# Mutations at the interface of a minibinder and a DUF4232 protein

The starting design is a 63-residue minibinder set against a DUF4232 domain-containing protein from Microbacteriaceae, whose sequence here may represent a single domain.

Target: MTDADTYAAGANPQLSFTIQNTGAEACTINAGTSQQLYTITSGDETYWVSADCQTDPSDTPALLEPGVVVSSTPFGWDRTRSSPETCAATDRPQVPAAGASYHLNVQVAGITAPDSKQFILQ

Starting design: LHRVMEFVLFMKDGQEFLLKVSRKVKSDELDDDGTLFVYDENGRLVAMISNVDSYTKEEKYVN

The two are predicted to dock like this:
């Protein structure tokens, strides 16, 4: 999820996940950072992947009865490109703005949201 | 109106989770290993979350 559909210059998108057991029986998932994947794309190009510079991923086994909802508190994306090769860089490139359209995809515990979230950077 | 219990979980890895339970919660307990157990009014386990350092809770009513 993102916290808005359009972000003014200098405003950082706030990203989060939400999952719900919509089944009829209890389920067990791993909701840890090892099983979270945020991906920001525009057209064919991938600009940012949460896993690119992740350190110390964790596991969080959870059992959820039907109807129970788990979500994360949001974190900010600094509007920079990611790469496994630039994790120590202090000046990573900013992604294009000025009305450019992006999509956020979130996967938790192998579950991909059915629709990506579209947003605009000014 | 129906009751929703919201738990804010402060995870050992520094994340924060929001757990929403739309049933009446009878009891909740965080054990020494960092596992949160939440039970409904019938004593049924409705959520078990590992890797929790601490938590808060708040009861809310929604339409």
């Amino acid at each position: 999820m993102t916290d808005a559909d359009t972000y003014a210059a200098g405003a950082n998108p706030q990203l989060s996940f939400t999952i719900q057991n919509t089944g009829a029986e209890a389920c067990t998932i791993n909701a840890g950072t090892s099983q979270q994947l945020y991906t920001i794309t525009s057209g064919d190009e991938t600009y940012w992947v949460s896993a690119d510079c992740q350190t110390d991923p964790s596991d969080t086994p959870a059992l959820l009865e039907p109807g129970v909802v788990v979500s994360s508190t949001p974190f900010g994306w600094d509007r920079t490109r990611s790469s496994p090769e630039t994790c120590a860089a202090t000046d990573r490139p900013q992604v294009p703005a000025a009305g450019a359209s992006y999509h956020l995809n979130v996967q938790v515990a192998g579950i991909t949201a059915p629709d990506s979230k579209q947003f605009i950077l000014q | 109106l129906h009751r929703v219990m919201e738990f804010v979980l402060f995870m050992k890895d520094g994340q924060e989770f929001l757990l929403k339970v739309s049933r009446k919660v009878k009891s909740d307990e965080l054990d020494d290993d960092g596992t949160l157990f939440v039970y409904d009014e019938n004593g049924r386990l409705v959520a078990m979350i590992s890797n929790v350092d601490s938590y808060t809770k708040e009861e809310k009513y929604v339409n």

The binder sits mainly by pairing backbones. On its second strand, Glu16, Leu18 and Lys20 hydrogen-bond to target Thr73, Ser71 and Val69, while Val46, Met48 and Ser50, in and just beyond its fifth strand, pair with target Glu65, Leu63 and Pro61. Binder Phe17 rests against target Phe17, Ala31, Val70 and Ser72. All structures and binding effects described here are computed from modelled interfaces, and none is measured. Each step mutates the binder and is compared with the incumbent, the best design up to that point.

1. The predicted affinity conferred by Leu19→Arg + Arg44→Ser falls far below that of the starting design. The variant cannot be placed reliably on the target, so its contacts are unknown. Leu19, on the second strand, grazes target Val68, Val69 and Val70, a greasy surface that may reject a charge, though loop residue Arg44 also gives up its light contact with target Glu65.

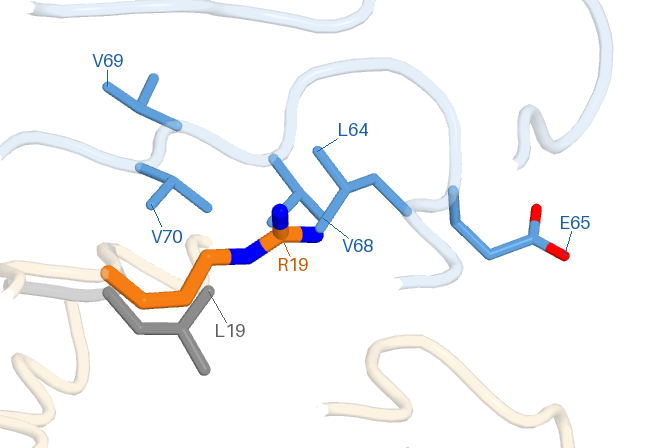
Leu19→Arg, laid onto the earlier design's pose near target Val68, Val69 and Val70, with the old side chain gray, the new one orange and target residues blue. These views use one predicted model apiece and draw its polar contacts as dashes; the description keeps to bonds found in a majority of the models.

2. Leu18→Val + Ser50→Arg is roughly neutral for modelled affinity, and the incumbent stays. Val18 keeps the backbone bond to target Ser71. Arg50 still pairs with and lies against target Pro61, but lacks the hydrogen bond from serine's side chain. The main-chain bonds, which most residues can supply, may matter more here.

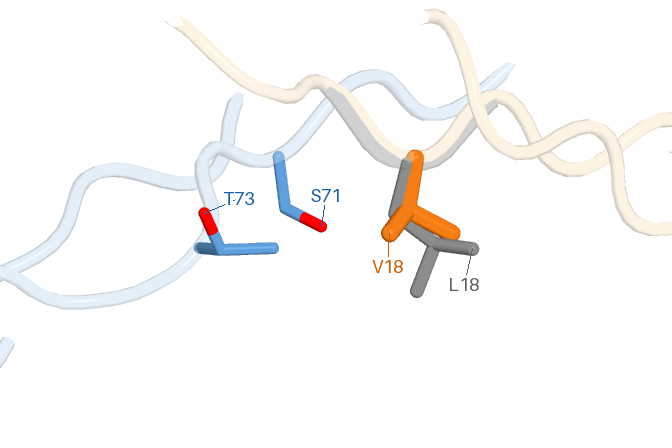
Leu18→Val beside target Ser71 and Thr73.

3. What Leu19→Phe + Arg44→Lys does, in the prediction, is reduce binding sharply. The contacts do not explain this: Phe19 presses more firmly on target Val68 and Val70 than leucine does, and Lys44 forms a salt bridge with target Glu65. The ring may be too bulky for its place, but the variant does not separate the two mutations.

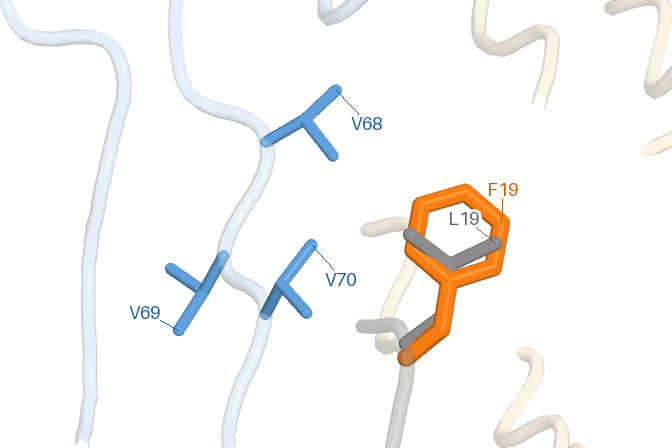
Leu19→Phe with target Val68, Val69 and Val70.

4. After Met11→Leu + Glu16→Val, computed binding improves, and the variant becomes the incumbent. Leu11, on the first strand, only brushes target Thr60, as methionine does. Val16 retains glutamate's backbone bonds and contact with target Thr73, and binder Asn51 gains a bond to the backbone of target Asp59. Valine's preference for strands may help, although neither mutation can be credited alone.

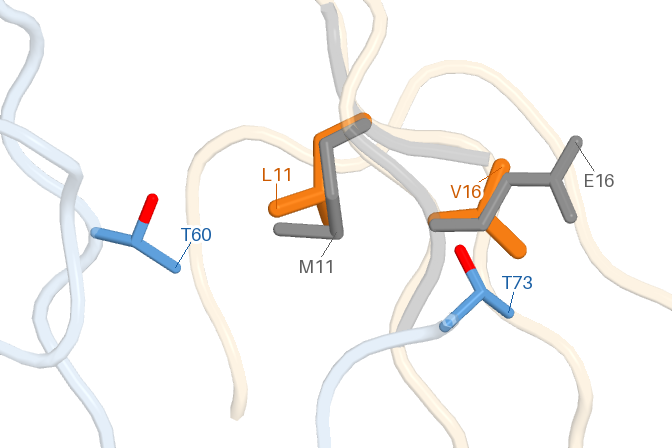
Met11→Leu and Glu16→Val with target Thr60 and Thr73.

5. Set against the incumbent, Val16→Glu + Lys20→Ile is predicted to be about equivalent and is not kept. Glu16 preserves the backbone bonds to target Thr73 but loses the close packing there, while Ile20 adds nonpolar contact with target Val69 to its backbone bond. A loss at one end of the strand may offset a gain at the other, or both may matter little.

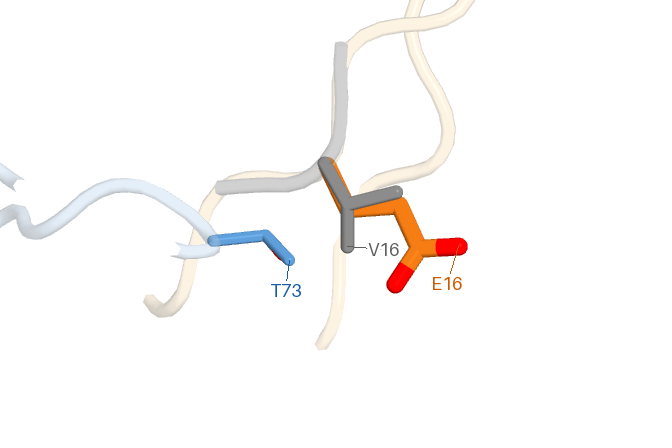
Val16→Glu beside target Thr73.

6. According to the model, Leu18→Pro + Met48→Tyr probably lowers affinity greatly, and no dependable binding arrangement emerges. In the incumbent, these positions pair with target Ser71 and Leu63, respectively. Proline lacks an amide hydrogen and distorts strands, which makes it the likelier cause, though tyrosine is not tested separately.

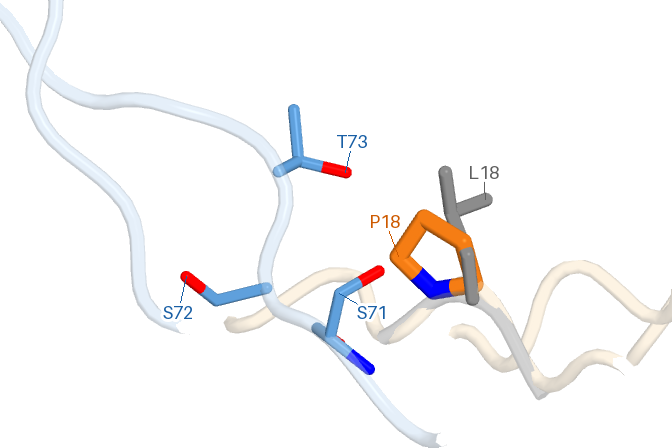
Leu18→Pro near target Ser71, Ser72 and Thr73.

7. The expected affinity with Leu18→Arg + Met48→Phe roughly equals that of the incumbent, which remains. Both backbone pairings survive, and Phe48 covers target Ala62 as well as Leu63. Meanwhile binder Ile49 loses its hold on Ala62 and Val16 its packing against target Thr73, so the ring appears to redistribute contact without net benefit.

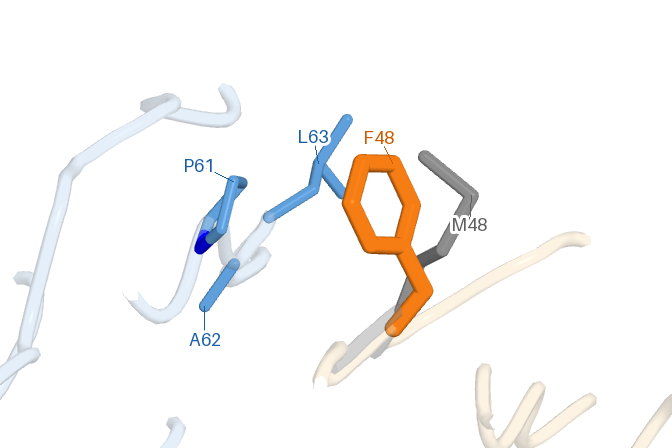
Met48→Phe with target Pro61, Ala62 and Leu63.

8. Asp33→Asn + Met48→Arg is a nearly neutral change in predicted affinity and is set aside. Binder position 33 lies in a loop and makes no lasting target contact in either form. Arg48 pairs with and rests against target Leu63 as methionine does, plausibly using the aliphatic stretch of its side chain.

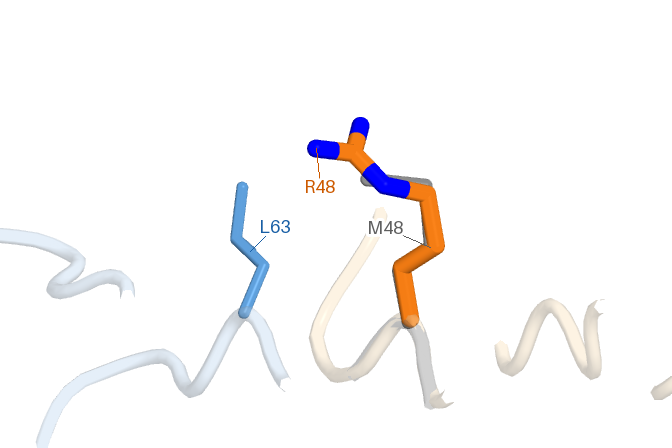
Met48→Arg beside target Leu63.

9. The modelled effect of Gln15→Asn + Met48→Arg is to strengthen binding, and both mutations are carried forward. Arg48 again preserves the contacts with target Leu63. On the second strand, the shorter Asn15 loses glutamine's hydrogen bond to target Gln36 and only skims target Thr33. Comparison with step 8 points tentatively to Asn15, but the contacts offer no reason for the gain.

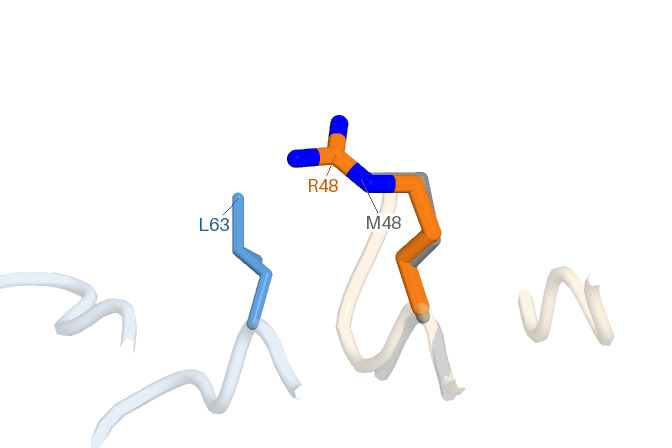
Met48→Arg with target Leu63.

10. Following Leu18→Glu + Ala47→Gly, predicted binding is reduced. Glu18 keeps the backbone bond to target Ser71, and Gly47, like alanine, scarcely reaches target Leu63. With these contacts unchanged, the cause is uncertain: glycine may loosen the fifth strand, or a negative charge may be unwelcome against this acidic target.

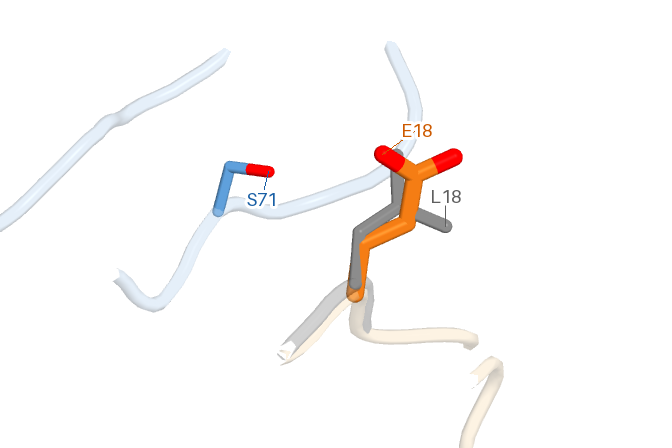
Leu18→Glu beside target Ser71.

11. Relative to the incumbent, Asp13→Asn + Lys20→Thr is computed to bind less well. Loop residue Asn13 still touches and hydrogen-bonds to target Ser58, and Thr20 still pairs with target Val69. The visible losses lie elsewhere, as binder Arg44 gives up its salt bridge with target Glu65 and Asn51 releases target Thr60, perhaps through a shift in the binder's seating.

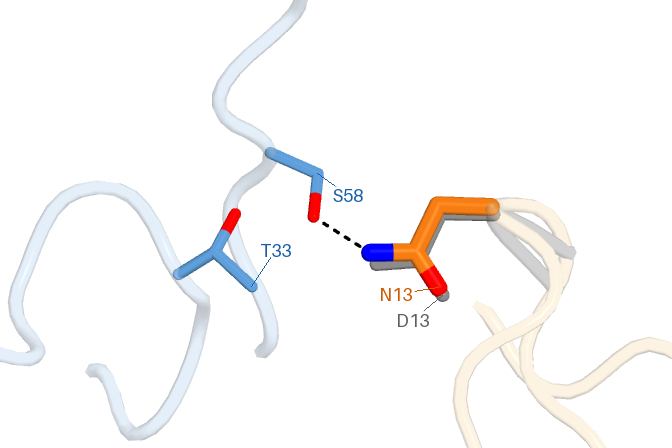
Asp13→Asn near target Thr33 and Ser58.

12. The model suggests that Phe17→Ile + Arg23→Ile lowers affinity severely. The binder's Phe17 ring fits among target Phe17, Ala31, Thr60, Val70 and Ser72, whereas isoleucine makes only glancing contact with Thr60, Val70 and Ser71. Loop residue 23 loses merely a faint contact with target Glu65 and Pro66, so the underfilled pocket is the more plausible cause.

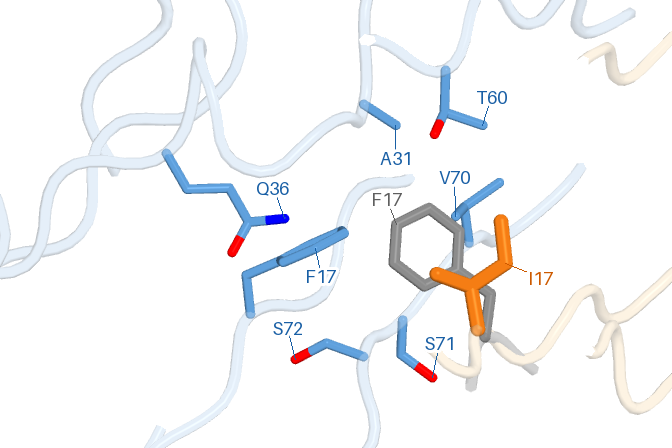
Phe17→Ile among target Phe17, Ala31, Thr60, Val70 and Ser72.

13. The affinity predicted for Asp13→Gln + Leu18→His trails that of the incumbent. His18 maintains the pairing with target Ser71, but Gln13 touches target Ser58 without aspartate's hydrogen bond, and binder Asn51 again leaves target Thr60. Since step 11 keeps the Ser58 bond and also falls back, that bond is unlikely to be the whole explanation.

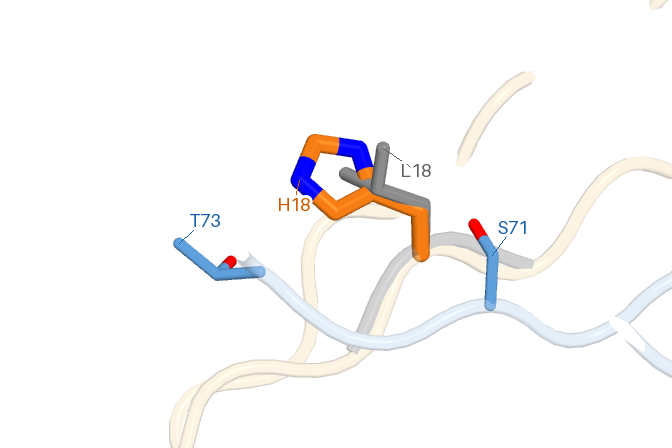
Leu18→His beside target Ser71 and Thr73.

14. Leu19→Tyr + Ser50→His is modelled as a strongly affinity-reducing change, and its position on the target is unresolved. Leu19 lightly contacts target Leu64 and Val68 through Val70, while Ser50 pairs with target Pro61. Because position 50 accepts arginine in step 2, and large residues at position 19 also accompany the losses in steps 1 and 3, crowding by tyrosine is a reasonable inference.

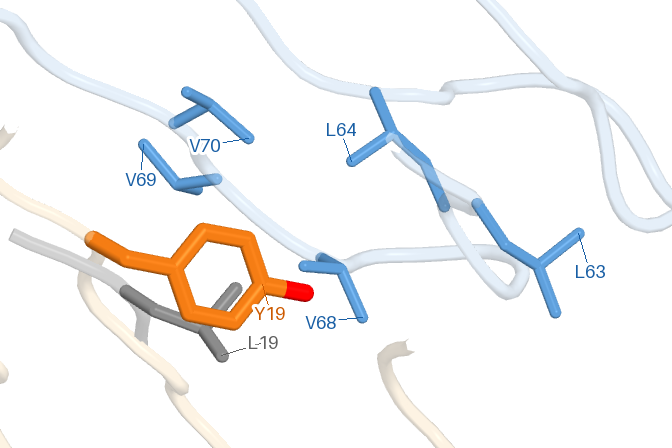
Leu19→Tyr near target Leu63, Leu64, Val68, Val69 and Val70.

15. Arg48→Val + Ser50→Val has the computed effect of weakening binding greatly. The valines keep the backbone bonds and packing with target Leu63 and Pro61, respectively, but neighbouring binder Asn51 loses its hydrogen bond and contact with target Thr60. Branching close to the backbone may strain this strand end and loop, although the contacts hardly account for so large a drop.

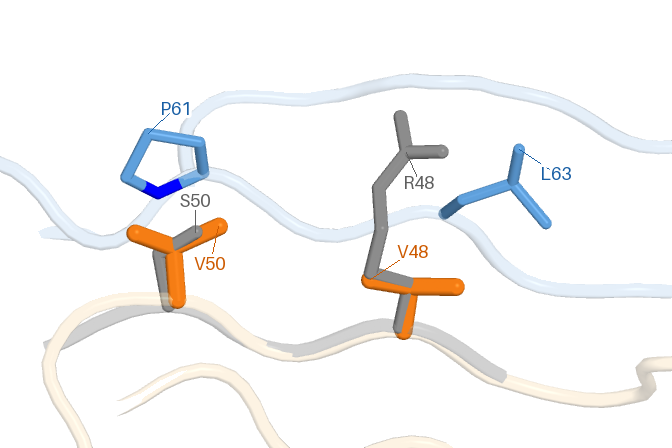
Arg48→Val and Ser50→Val with target Pro61 and Leu63.

16. With Leu19→Val + Lys20→Leu, predicted binding is improved, and the variant replaces the incumbent. Val19 settles against target Val70, where leucine only grazes it and its neighbours. Leu20 keeps the backbone bond to target Val69 and adds side-chain contact. Together they appear to suit this valine-rich strand, even though binder Ile49 loses contact with target Ala62.

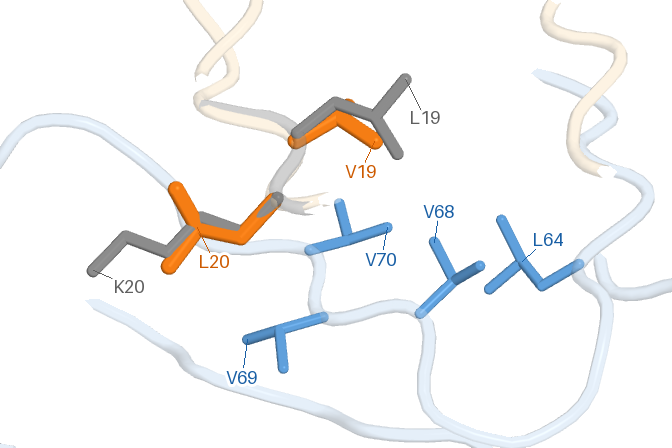
Leu19→Val and Lys20→Leu with target Leu64, Val68, Val69 and Val70.

17. Compared with the incumbent, Asn15→Gln + Leu20→Lys is expected to bind more weakly. Gln15 recovers its contact with target Thr33 and its hydrogen bond to target Gln36, while Lys20 keeps only the backbone bond to target Val69. The result agrees with steps 9 and 16, but does not show which reversal is responsible.

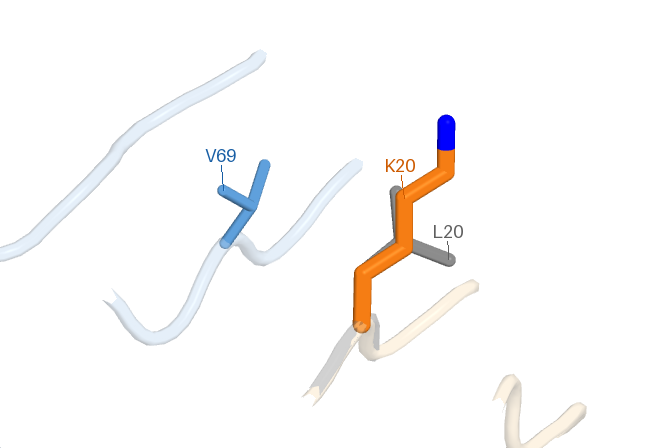
Leu20→Lys beside target Val69.

The best design overall is that of step 16, carrying Met11→Leu + Gln15→Asn + Glu16→Val + Leu19→Val + Lys20→Leu + Met48→Arg. It is predicted to bind far better than the starting design, and its interface is modelled with confidence.

Final design: LHRVMEFVLFLKDGNVFLVLVSRKVKSDELDDDGTLFVYDENGRLVARISNVDSYTKEEKYVN

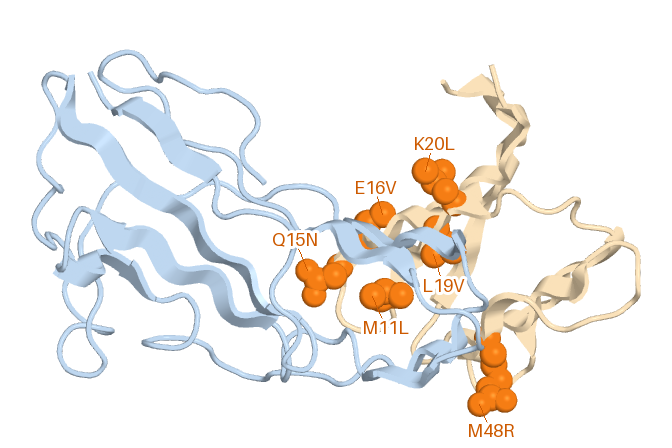
The whole final complex, with the target pale blue, the binder pale orange and the side chains that differ from the start as orange spheres.

For this target, the predictions favor intact backbone pairing along both binder segments: positions 16, 18 and 20 with target Thr73, Ser71 and Val69, and positions 46, 48 and 50 with target Glu65, Leu63 and Pro61. Among binder side chains, they favor an aromatic ring at 17 to fill the pocket by target Phe17, a compact nonpolar residue at 19 against target Val70, and an aliphatic one at 20 over target Val69. Leu11, Asn15 and Val16 belong to improved variants, and position 48 accepts methionine, phenylalanine or arginine. At the margins, the best design retains Asp13 on target Ser58, Arg44 on target Glu65 and Asn51 on target Thr60.

The predictions disfavor large residues at binder position 19, proline at 18, a smaller side chain at 17, and valines at 48 and 50 together, with milder losses in variants that replace Asp13 or combine Glu18 with Gly47. Because every step changes two residues, these preferences remain inferences, and an added contact does not by itself imply better predicted binding.